# Notebook: editing an antibody Fv against a bacterial DNA ligase domain

The binder covers a patch of the target built mostly from helices. One helical stretch offers the basic residues Arg18 and Arg21. Another runs from His44 to Asp55, greasy around Ala45, Ala48 and Phe49, and acidic at Asp51, Glu52 and Asp55. Loops add Val40, Ile41 and Thr42 on one side and Asp77 to Thr79 on the other.

The target is the adenylation domain of a bacterial NAD-dependent DNA ligase, an enzyme family that seals nicks in DNA. Structures and outcomes here are all computed: each binding label rests on how a predicted interface scores, not on a measurement.

Target sequence: MTLDSFFVETVDQDLKERIKRLRSIMLINSCIYYEMNENVITDHAWQAFADELADIQNKHPDHVKINWFDQYFEGWDGTSGYNLPLRDPWVYGKAEQILRYHKKEMQNAV

Starting binder, heavy and light variable domains: VH: EVQLVQSGAEVKKPGASVKVSCKASGYTSTDRYAYWVRQAPGQGLEWIGEIATDSGETNFNEKFKSRATLTVDTSTSTAYLELSSLRSEDTAVYYCARGLGYAYWGQGTLVTVSS VL: DIQMTQSPSSLSASVGDRVTITCKASQNIYFLVAWFQQKPGKAPKGLIYSASTLESGVPSRFSGSGSGTDFTLTISSLQPEDFATYYCQQNYDIPFTFGQGTKVEIK

The two are predicted to dock like this:
């Protein structure tokens, strides 16, 4: 599973599903950066995803209780991923899978 | 709601510098950067650079990096673009923009460079 | 630099038509695309960011889709006020480049 296919496979029309996807992007890529000392996306892309998540959650407070890392994103302003739960088994497992696939893709690029 | 008001049109000779101001009124919680974009007559949009409104950290299109200076005066909520060593191909409308997805744009500042 | 190629360069359409404009990135930019509308003599206006998220106040007839390298702006039922030039922009890496524009003319 690539980072691309995980996050961009469908247009997300449900705000709760989009929030879940953005939270997952933040968790996974922060884990890759802080726990694995690697990068899959640019710092500019990370910040763009973070800014969208913060905007949607601020504008739609009735859509933020989704039972998906809710407490860690309560009032989150999109400035840092350091204090997110990067060692959660799901987060770490997905980060590892995505990083492994990313490195395989870099080896096959012409 | 954010409103952006830019300084007036400028006529410059080659080799001169120009400084364009962009005063913001209003505020949004996701307003991290002031952006600068230009448009030559009859042409498309060209990204110049950005400045973080809190720290003053800048990022530039490499094309402009040696000639462009971005600053922010937080006391007046005003961003500035200074472009030096002007050439005729720098003739353009210079826009500032702010907000997520470049939501808010200034009215533009025409800079004409002619000998 | 990431290149953004818009298609078509121009089009003519009637009021009520469905209009589709495409933008192709020279590399994967995930869904980090914005779309802008610009009328003659005016500043651009933001329509969409992150491929599909409408800016406040933008009519629901505008929609965006796509991921990776291929992106689409759709106007579901063209209105007279939609006569303009449309630009895409990638927000993945600096310089945050724009497409060359698509001029939409009303027949």
């Amino acid at each position: 599973m690539t980072l691309d296919s995980f996050f961009v496979e469908t247009v997300d029309q449900d705000l709760k599903e989009r929030i879940k996807r953005l939270r997952s992007i933040m968790l996974i890529n922060s884990c890759i950066y802080y726990e694995m000392n690697e990068n899959v996306i640019t710092d500019h892309a990370w910040q763009a995803f973070a800014d969208e998540l913060a905007d949607i959650q601020n504008k739609h407070p009735d859509h933020v209780k989704i039972n998906w890392f809710d407490q860690y994103f309560e009032g989150w302003d999109g400035t840092s991923g350091y204090n997110l739960p990067l060692r959660d088994p799901w987060v770490y497992g997905k980060a590892e899978q995505i990083l492994r696939y990313h490195k395989k893709e870099m080896q096959n690029a012409v | 709601e954010v409103q952006l008001v830019q300084s007036g049109a400028e006529v410059k000779k080659p080799g001169a510098s120009v400084k364009v101001s962009c005063k913001a009124s209003g505020y949004t919680s996701t307003d991290r950067y002031a952006y600068w974009v230009r448009q030559a007559p009859g042409q498309g949009l060209e990204w110049i650079g950005e400045i973080a409104t809190d720290s003053g950290e800048t990022n530039f299109n490499e094309k402009f990096k040696s000639r462009a200076t971005l600053t922010v005066d937080t006391s007046t909520s005003t961003a500035y673009l200074e472009l030096s060593s002007l050439r005729s191909e720098d003739t353009a409308v210079y826009y500032c923009a702010r907000g997520l997805g470049y939501a808010y744009w200034g009215q533009g500042t025409l800079v004409t460079v002619s000998s | 630099d990431i290149q953004m190629t818009q298609s078509p360069s121009s089009l003519s359409a009637s009021v009520g038509d469905r209009v589709t404009i495409t933008c192709k990135a020279s590399q994967n930019i995930y869904f980090l695309v914005a779309w802008f509308q610009q009328k003659p003599g005016k500043a651009p206006k933001g329509l969409i960011y992150s491929a599909s998220t409408l800016e406040s106040g933008v009519p629901s007839r505008f929609s965006g889709s796509g991921s990776g390298t291929d992106f689409t702006l759709t106007i579901s039922s063209l209105q007279p006020e939609d006569f303009a030039t449309y630009y895409c922009q990638q927000n993945y890496d600096i310089p945050f480049t724009f497409g060359q524009g698509t001029k939409v003319e009303i027949k």

Prefixes H: and L: mark the binder's heavy and light chains; residues without a prefix belong to the target. Numbering runs sequentially along each chain, not by an antibody scheme.

In the starting model, H:Arg32 forms a salt bridge with Asp51, and its side chain hydrogen-bonds to the backbone of Asp77. H:Leu100 lies against Asp51 and Asp55. The light chain covers the rest, with L:Leu32 against Ala45, Ala48 and Phe49, and L:Phe96 against His44. This is the first running best.

## L:S50D/L:I94V

L:Ser50, in CDR-L2, hydrogen-bonds to Arg18 through its backbone and to Glu52 through its side chain. L:Ile94, in CDR-L3, rests against His44.

Per the model, L:S50D/L:I94V probably impairs recognition of the target, and by a large margin. The running best stays as it is. The predicted complex is too uncertain to read new contacts. One possible cost is the acidic L:Asp50 arriving near the acidic Glu52, but the pair does not show which edit matters.

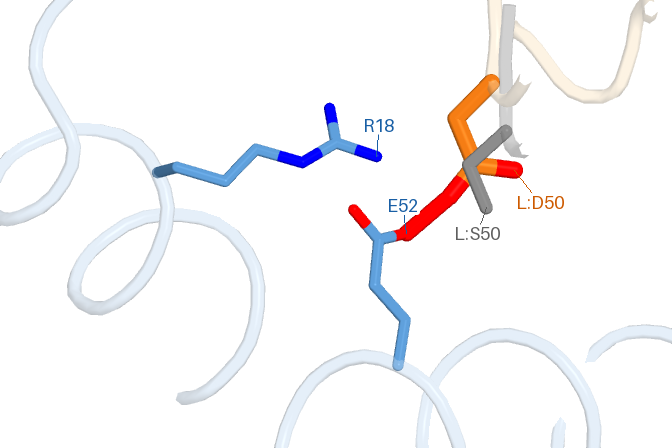
L:S50D beside target residues Arg18 and Glu52, with the old side chain in gray, the new one in orange and the target in blue. Here and below, any dashes link polar atoms that lie close in one sampled model; a bond that most other predictions lack is treated as absent in the text.

## L:Y30E/L:I94V

L:Tyr30, in CDR-L1, lies against Leu3, Asp4, Ile41 and Phe49. L:Ile94 again sits on His44.

Note re L:Y30E/L:I94V: the pair is predicted to weaken affinity for the target greatly, so it is set aside. No reliable placement emerges for either new side chain. Glutamate gives up the aromatic ring and brings a negative charge towards Asp4, which may hurt, though the blame cannot be assigned.

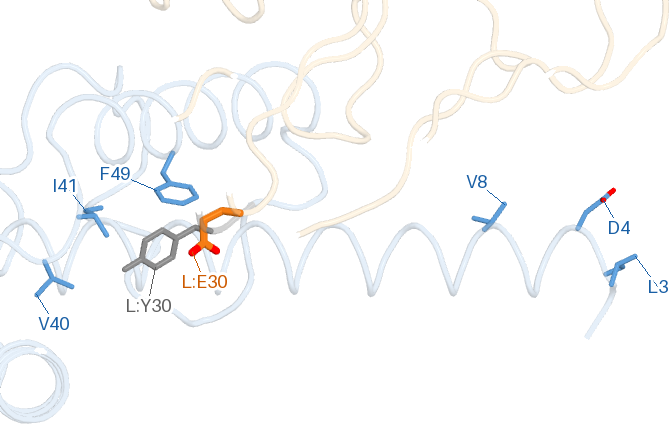
L:Y30E among target residues Leu3, Asp4, Ile41 and Phe49.

## H:L100I/L:Y30E

H:Leu100, in CDR-H3, touches Asp51 and Asp55. L:Tyr30 still has its four neighbors: Leu3, Asp4, Ile41 and Phe49.

Against the running best, H:L100I/L:Y30E likely loses on binding, again heavily, and is not carried forward. The new contacts cannot be read with confidence. Isoleucine resembles leucine in size and greasiness, so the lost ring at L:30 is the likelier problem, but that remains an inference from a paired edit.

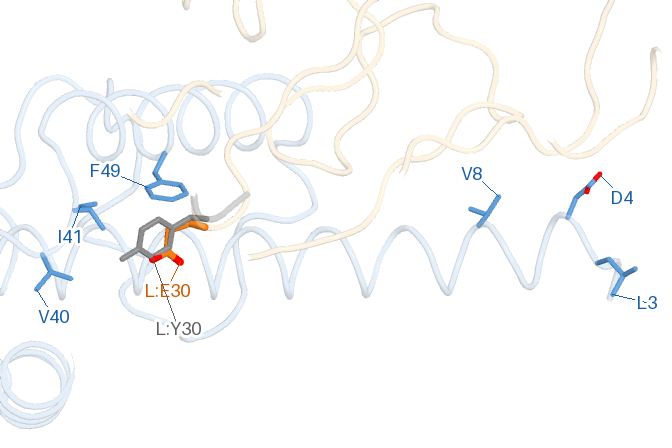
L:Y30E among target residues Leu3, Asp4, Ile41 and Phe49.

## H:T30R/L:I94N

H:Thr30, in CDR-H1, leans on Asp55. L:Ile94 makes its usual hydrophobic contact with His44.

In our computational screen, H:T30R/L:I94N was predicted to weaken binding by a wide margin, and the running best stands. The model does not settle on a binding arrangement. Arginine could in principle suit the acidic Asp55, whereas asparagine swaps a greasy side chain for a polar one. The latter may be the cost, but the two are not separated.

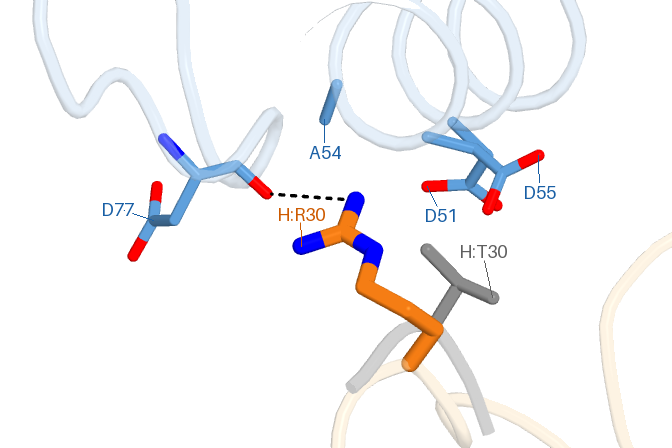
H:T30R beside target residues Asp51, Asp55 and Asp77.

## L:F31S/L:S50D

L:Phe31, in CDR-L1, sits on Ile25 and Phe49. L:Ser50 holds its hydrogen bonds to Arg18 and Glu52.

Affinity of the binder for the target following L:F31S/L:S50D, with the running best as reference, is predicted to increase. This candidate becomes the running best. L:Ser31 now hydrogen-bonds to Arg21, and L:Asp50 forms a salt bridge with the same arginine while touching Phe49 and Glu52. Elsewhere, H:Thr30 gains a hydrogen bond to Asp55 and L:Tyr92 reaches Ile41, while L:Asn28 loses its hydrogen bond to Asp4 and L:Tyr30 leaves Leu3 and Asp4. Opposite charges meeting at Arg21 probably outweigh the like charge near Glu52. The edits came together, so they share the credit.

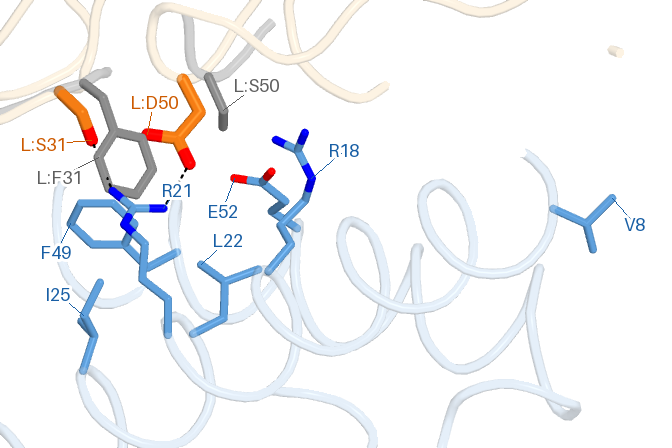
L:F31S and L:S50D beside target residues Arg18, Arg21, Phe49 and Glu52.

## L:Y92M

L:Tyr92, in CDR-L3, lies against Ile41, Thr42 and Ala45, and its backbone hydrogen-bonds to Thr42.

Put simply, L:Y92M is predicted to make this binder stick to the target far less tightly. The running best is unchanged. The new pose is too unsure to describe. This edit stands alone, so the loss belongs to it: methionine is greasy but has no aromatic ring, and that ring probably matters here.

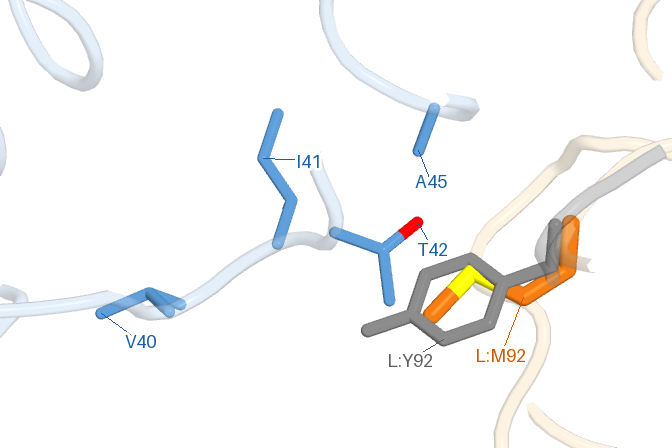
L:Y92M beside target residues Ile41, Thr42 and Ala45.

## H:N59Y/L:D50K

H:Asn59, in CDR-H2, only grazes His44. L:Asp50 carries the salt bridge to Arg21 and also touches Phe49 and Glu52.

Per the model, H:N59Y/L:D50K probably impairs recognition of the target severely, so neither edit is kept. No dependable contacts can be listed. Lysine would set a positive charge near Arg21 where a negative one had been, a plausible reason for the loss, though H:N59Y changed too.

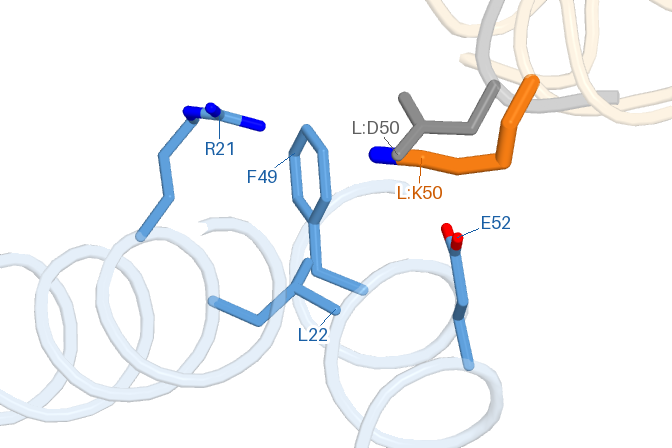
L:D50K beside target residues Arg21, Phe49 and Glu52.

## L:T53I

L:Thr53, in CDR-L2, hydrogen-bonds to Arg18 and Glu52.

Note re L:T53I: it is predicted to improve affinity for the target, and it joins the running best. L:Ile53 gives up both hydrogen bonds and rests against Arg18 instead. L:Leu32 gains contact with Ala48, while L:Asp50 no longer touches Phe49. Being a single edit, it earns the predicted gain itself. The larger, greasier side chain may cover the carbon-rich part of Arg18 better than threonine does.

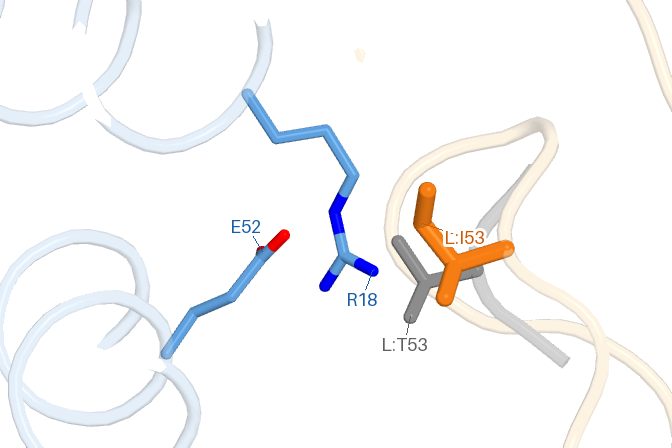
L:T53I beside target residues Arg18 and Glu52.

## H:L100P/L:D93N

H:Leu100 still sits on Asp51 and Asp55. L:Asp93, in CDR-L3, lies against Thr42.

Against the running best, H:L100P/L:D93N likely loses on binding by a large margin, and the running best holds. The predicted interface cannot be trusted in detail. Proline is rigid and may disturb the short CDR-H3 loop, but the partner edit leaves that unproven.

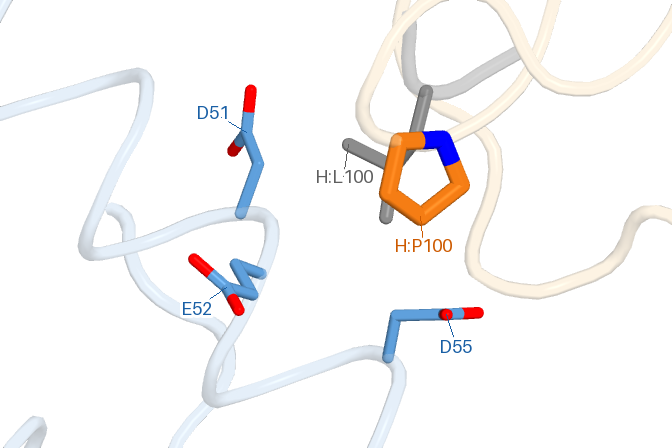
H:L100P beside target residues Asp51, Glu52 and Asp55.

## H:L100S/L:I94L

H:Leu100 offers the same greasy contact to Asp51 and Asp55, and L:Ile94 the same one to His44.

In our computational screen, H:L100S/L:I94L was predicted to weaken binding strongly, so the pair is dropped. The modelled complex gives no firm contacts. Serine is smaller and more polar than leucine, so lost hydrophobic cover at H:100 is a reasonable suspect. L:I94L keeps the greasy character but changes the shape, and its share is unknown.

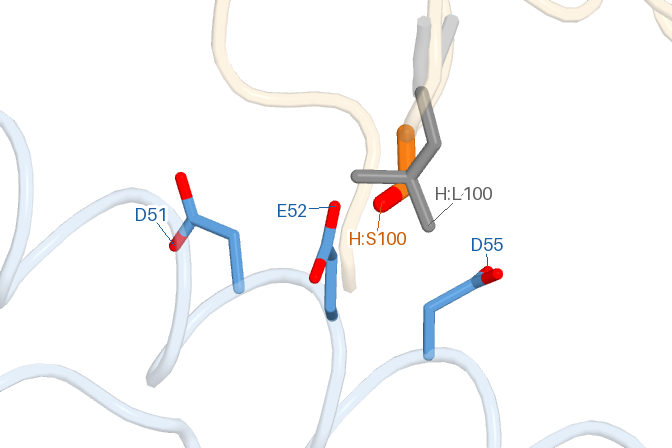
H:L100S beside target residues Asp51, Glu52 and Asp55.

## L:N91G

L:Asn91, in CDR-L3, makes only marginal contact with His44 and Ala48.

Affinity of the binder for the target following L:N91G, with the running best as reference, is predicted to decrease sharply. The edit is rejected. L:Gly91 has no lasting contact with the target, and the whole predicted pose shifts. So small a lost contact does not explain so large a drop; glycine's extra flexibility may loosen the loop.

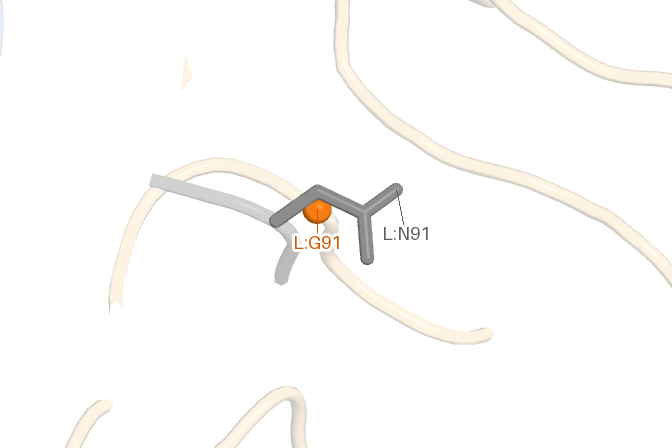
L:N91G, with no target residue close enough to be drawn.

## L:Y30E/L:S52G

By now L:Tyr30 touches only Ile41. L:Ser52, in CDR-L2, has no lasting target contact.

Put simply, L:Y30E/L:S52G is predicted to make this binder stick to the target more tightly, and the pair enters the running best. L:Glu30 still rests against Ile41, and L:Gly52 touches nothing steadily. L:Tyr92 gains a backbone-to-backbone hydrogen bond with Ala45, while H:Thr30 loses its hydrogen bond to Asp55. These changes do not clearly explain the gain. Unlike in the starting design, the residue at L:30 no longer sits on Asp4, so a negative charge may cost less here.

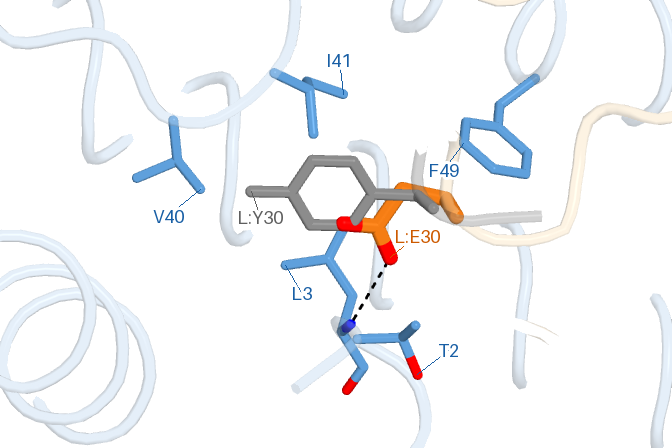
L:Y30E beside target residues Leu3, Val40, Ile41 and Phe49.

## H:Y33E/L:Y49K

H:Tyr33, in CDR-H1, brushes Gln47 and Asp51. L:Tyr49, a framework residue, lies against Glu52.

Per the model, H:Y33E/L:Y49K probably impairs recognition of the target by a wide margin. The running best remains. Neither new side chain can be placed reliably. Glutamate near Asp51 would bring like charges together, a likely penalty, while lysine near Glu52 looks acceptable by charge alone. The pair does not settle which one hurts.

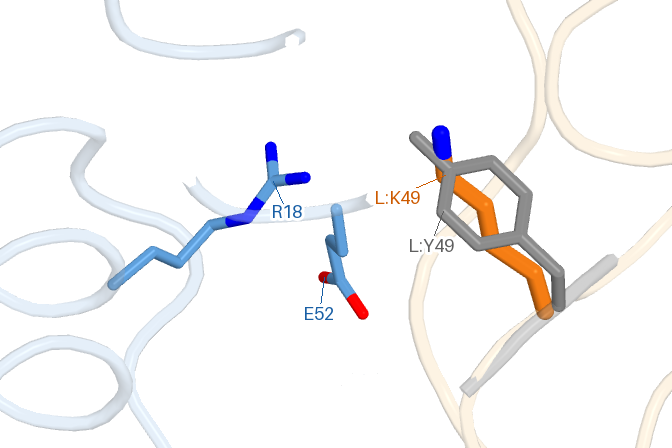
L:Y49K laid onto the earlier design's pose, beside target residues Arg18 and Glu52.

## L:S31M/L:G52S

L:Ser31 hydrogen-bonds to Arg21. L:Gly52 has no steady target contact, and this edit returns it to the original serine.

Note re L:S31M/L:G52S: the pair is predicted to weaken affinity for the target greatly, and it goes no further. The new interface stays unresolved in the model. Methionine cannot replace serine's side-chain hydrogen bond, which may be part of the cost. The effect of L:G52S is not isolated.

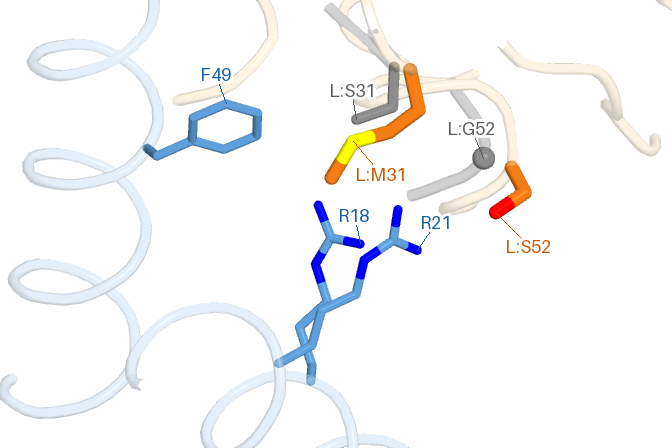
L:S31M and L:G52S beside target residues Arg18, Arg21 and Phe49.

## H:S29H/L:E30L

H:Ser29, in CDR-H1, has no steady target contact. L:Glu30 rests against Ile41.

Against the running best, H:S29H/L:E30L likely loses on binding, by a plain rather than a drastic margin, and is not adopted. H:His29 also finds no steady partner, and L:Leu30 moves its contact from Ile41 to Phe49. H:Thr30 even gains a hydrogen bond and close contact with Asp55. The contacts therefore do not explain the loss.

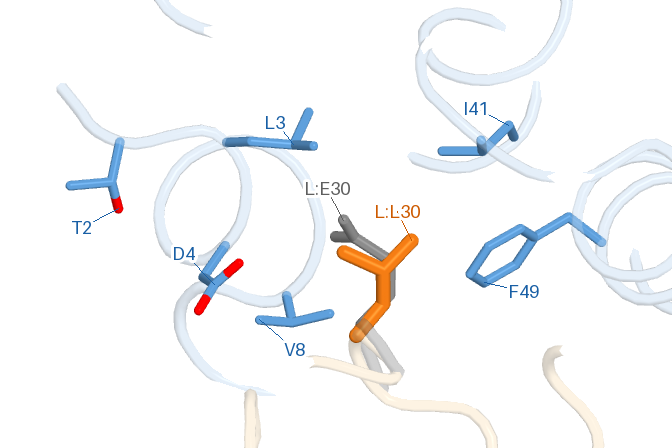
L:E30L beside target residues Leu3, Asp4, Ile41 and Phe49.

## H:T53I

H:Thr53, in CDR-H2, makes no steady contact with the target.

In our computational screen, H:T53I was predicted to leave binding about unchanged, so the running best is retained. H:Ile53 touches nothing steadily either. H:Ser29 picks up a hydrogen bond to Asn58, and H:Thr30 comes to rest on Asp55, with no visible benefit. A position this far from the contacts probably has little say.

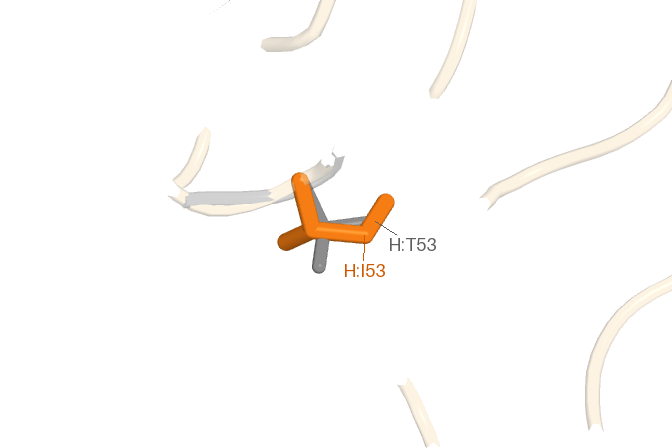
H:T53I, with no target residue close enough to be drawn.

## H:L100H/L:D93H

H:Leu100 now spans Asp51, Glu52 and Asp55. L:Asp93 lies against Thr42.

Affinity of the binder for the target following H:L100H/L:D93H, with the running best as reference, is predicted to decrease greatly. The candidate is discarded. H:His100 keeps Asp51 and Glu52 but loses Asp55, and L:His93 still touches Thr42. The backbone hydrogen bond between L:Tyr92 and Ala45 disappears. Histidine is more polar than leucine and probably covers this spot less well, though both edits may contribute.

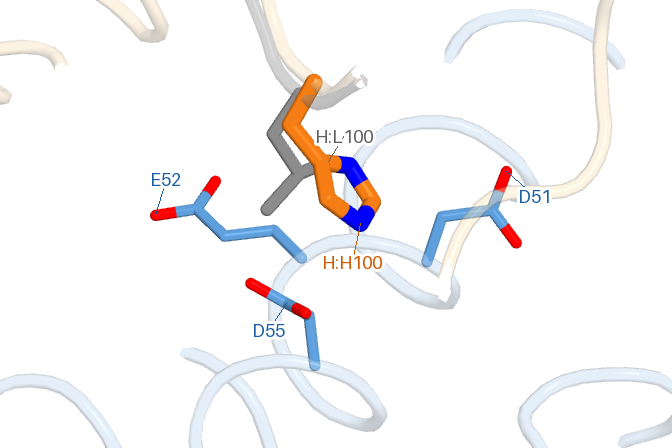
H:L100H beside target residues Asp51, Glu52 and Asp55.

## L:I94V

L:Ile94 rests against His44, now tested with no companion edit.

Put simply, L:I94V is predicted to make this binder stick to the target about as before, and the running best is kept. L:Val94 holds the same contact with His44. Valine is slightly smaller but equally hydrophobic, which probably explains the tie.

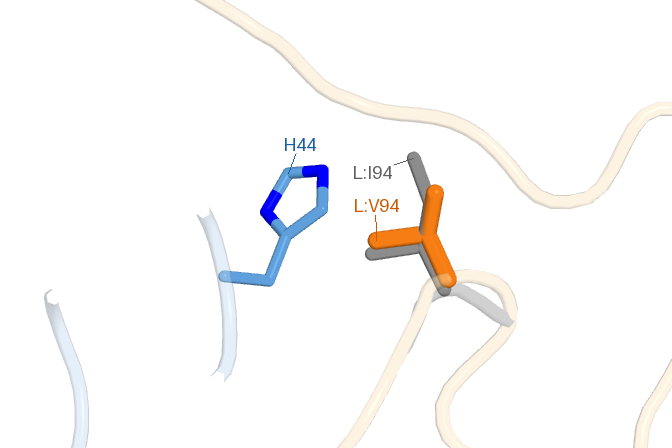
L:I94V beside target residue His44.

## The design that stands

The overall best is the starting binder with L:Y30E/L:F31S/L:S50D/L:S52G/L:T53I. It is predicted to bind far more strongly than the start, through an interface modelled with confidence. Every retained edit is in the light chain.

Final binder, heavy and light variable domains: VH: EVQLVQSGAEVKKPGASVKVSCKASGYTSTDRYAYWVRQAPGQGLEWIGEIATDSGETNFNEKFKSRATLTVDTSTSTAYLELSSLRSEDTAVYYCARGLGYAYWGQGTLVTVSS VL: DIQMTQSPSSLSASVGDRVTITCKASQNIESLVAWFQQKPGKAPKGLIYDAGILESGVPSRFSGSGSGTDFTLTISSLQPEDFATYYCQQNYDIPFTFGQGTKVEIK

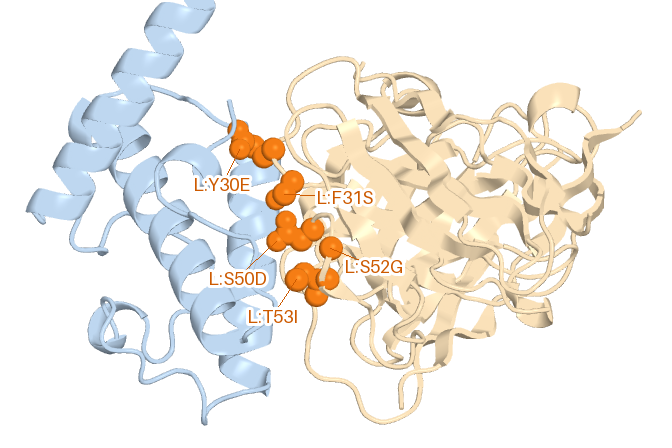
The whole final complex, with the target in pale blue, the binder in pale orange and the side chains that differ from the start as orange spheres.

## What this target wants from a binder

The predictions favor a light chain that answers Arg18 and Arg21. At L:50 they favor an acid facing Arg21, with a small polar serine at L:31. That pair was gained together, and L:S50D failed earlier in other company, so treat the two as a unit. Lysine at L:50 and methionine at L:31 both came with large predicted losses, each alongside another edit. At L:53, a greasy isoleucine over Arg18 is favored on its own evidence.

Around Ile41, Thr42 and Ala45, keep the aromatic L:Tyr92. Keep L:Asn91 too, though its contacts don't show why. At L:94, a compact hydrophobic side chain suits His44: isoleucine and valine are predicted equal, while asparagine and leucine appeared only in losing pairs.

On the acidic side, H:Arg32 supplies the matching positive charge for Asp51, though it was never varied. Leucine is the safest choice at H:100, since isoleucine, proline, serine and histidine all came with large predicted losses, always in pairs. Avoid adding acids near Asp51.

L:30 depends on context: glutamate fell in two pairs on the starting design, then rose with L:S52G once its surroundings had changed. The broader lesson is to match charge at the arginines, keep greasy and aromatic contacts where they already fit, and retest an edit when its neighbors change.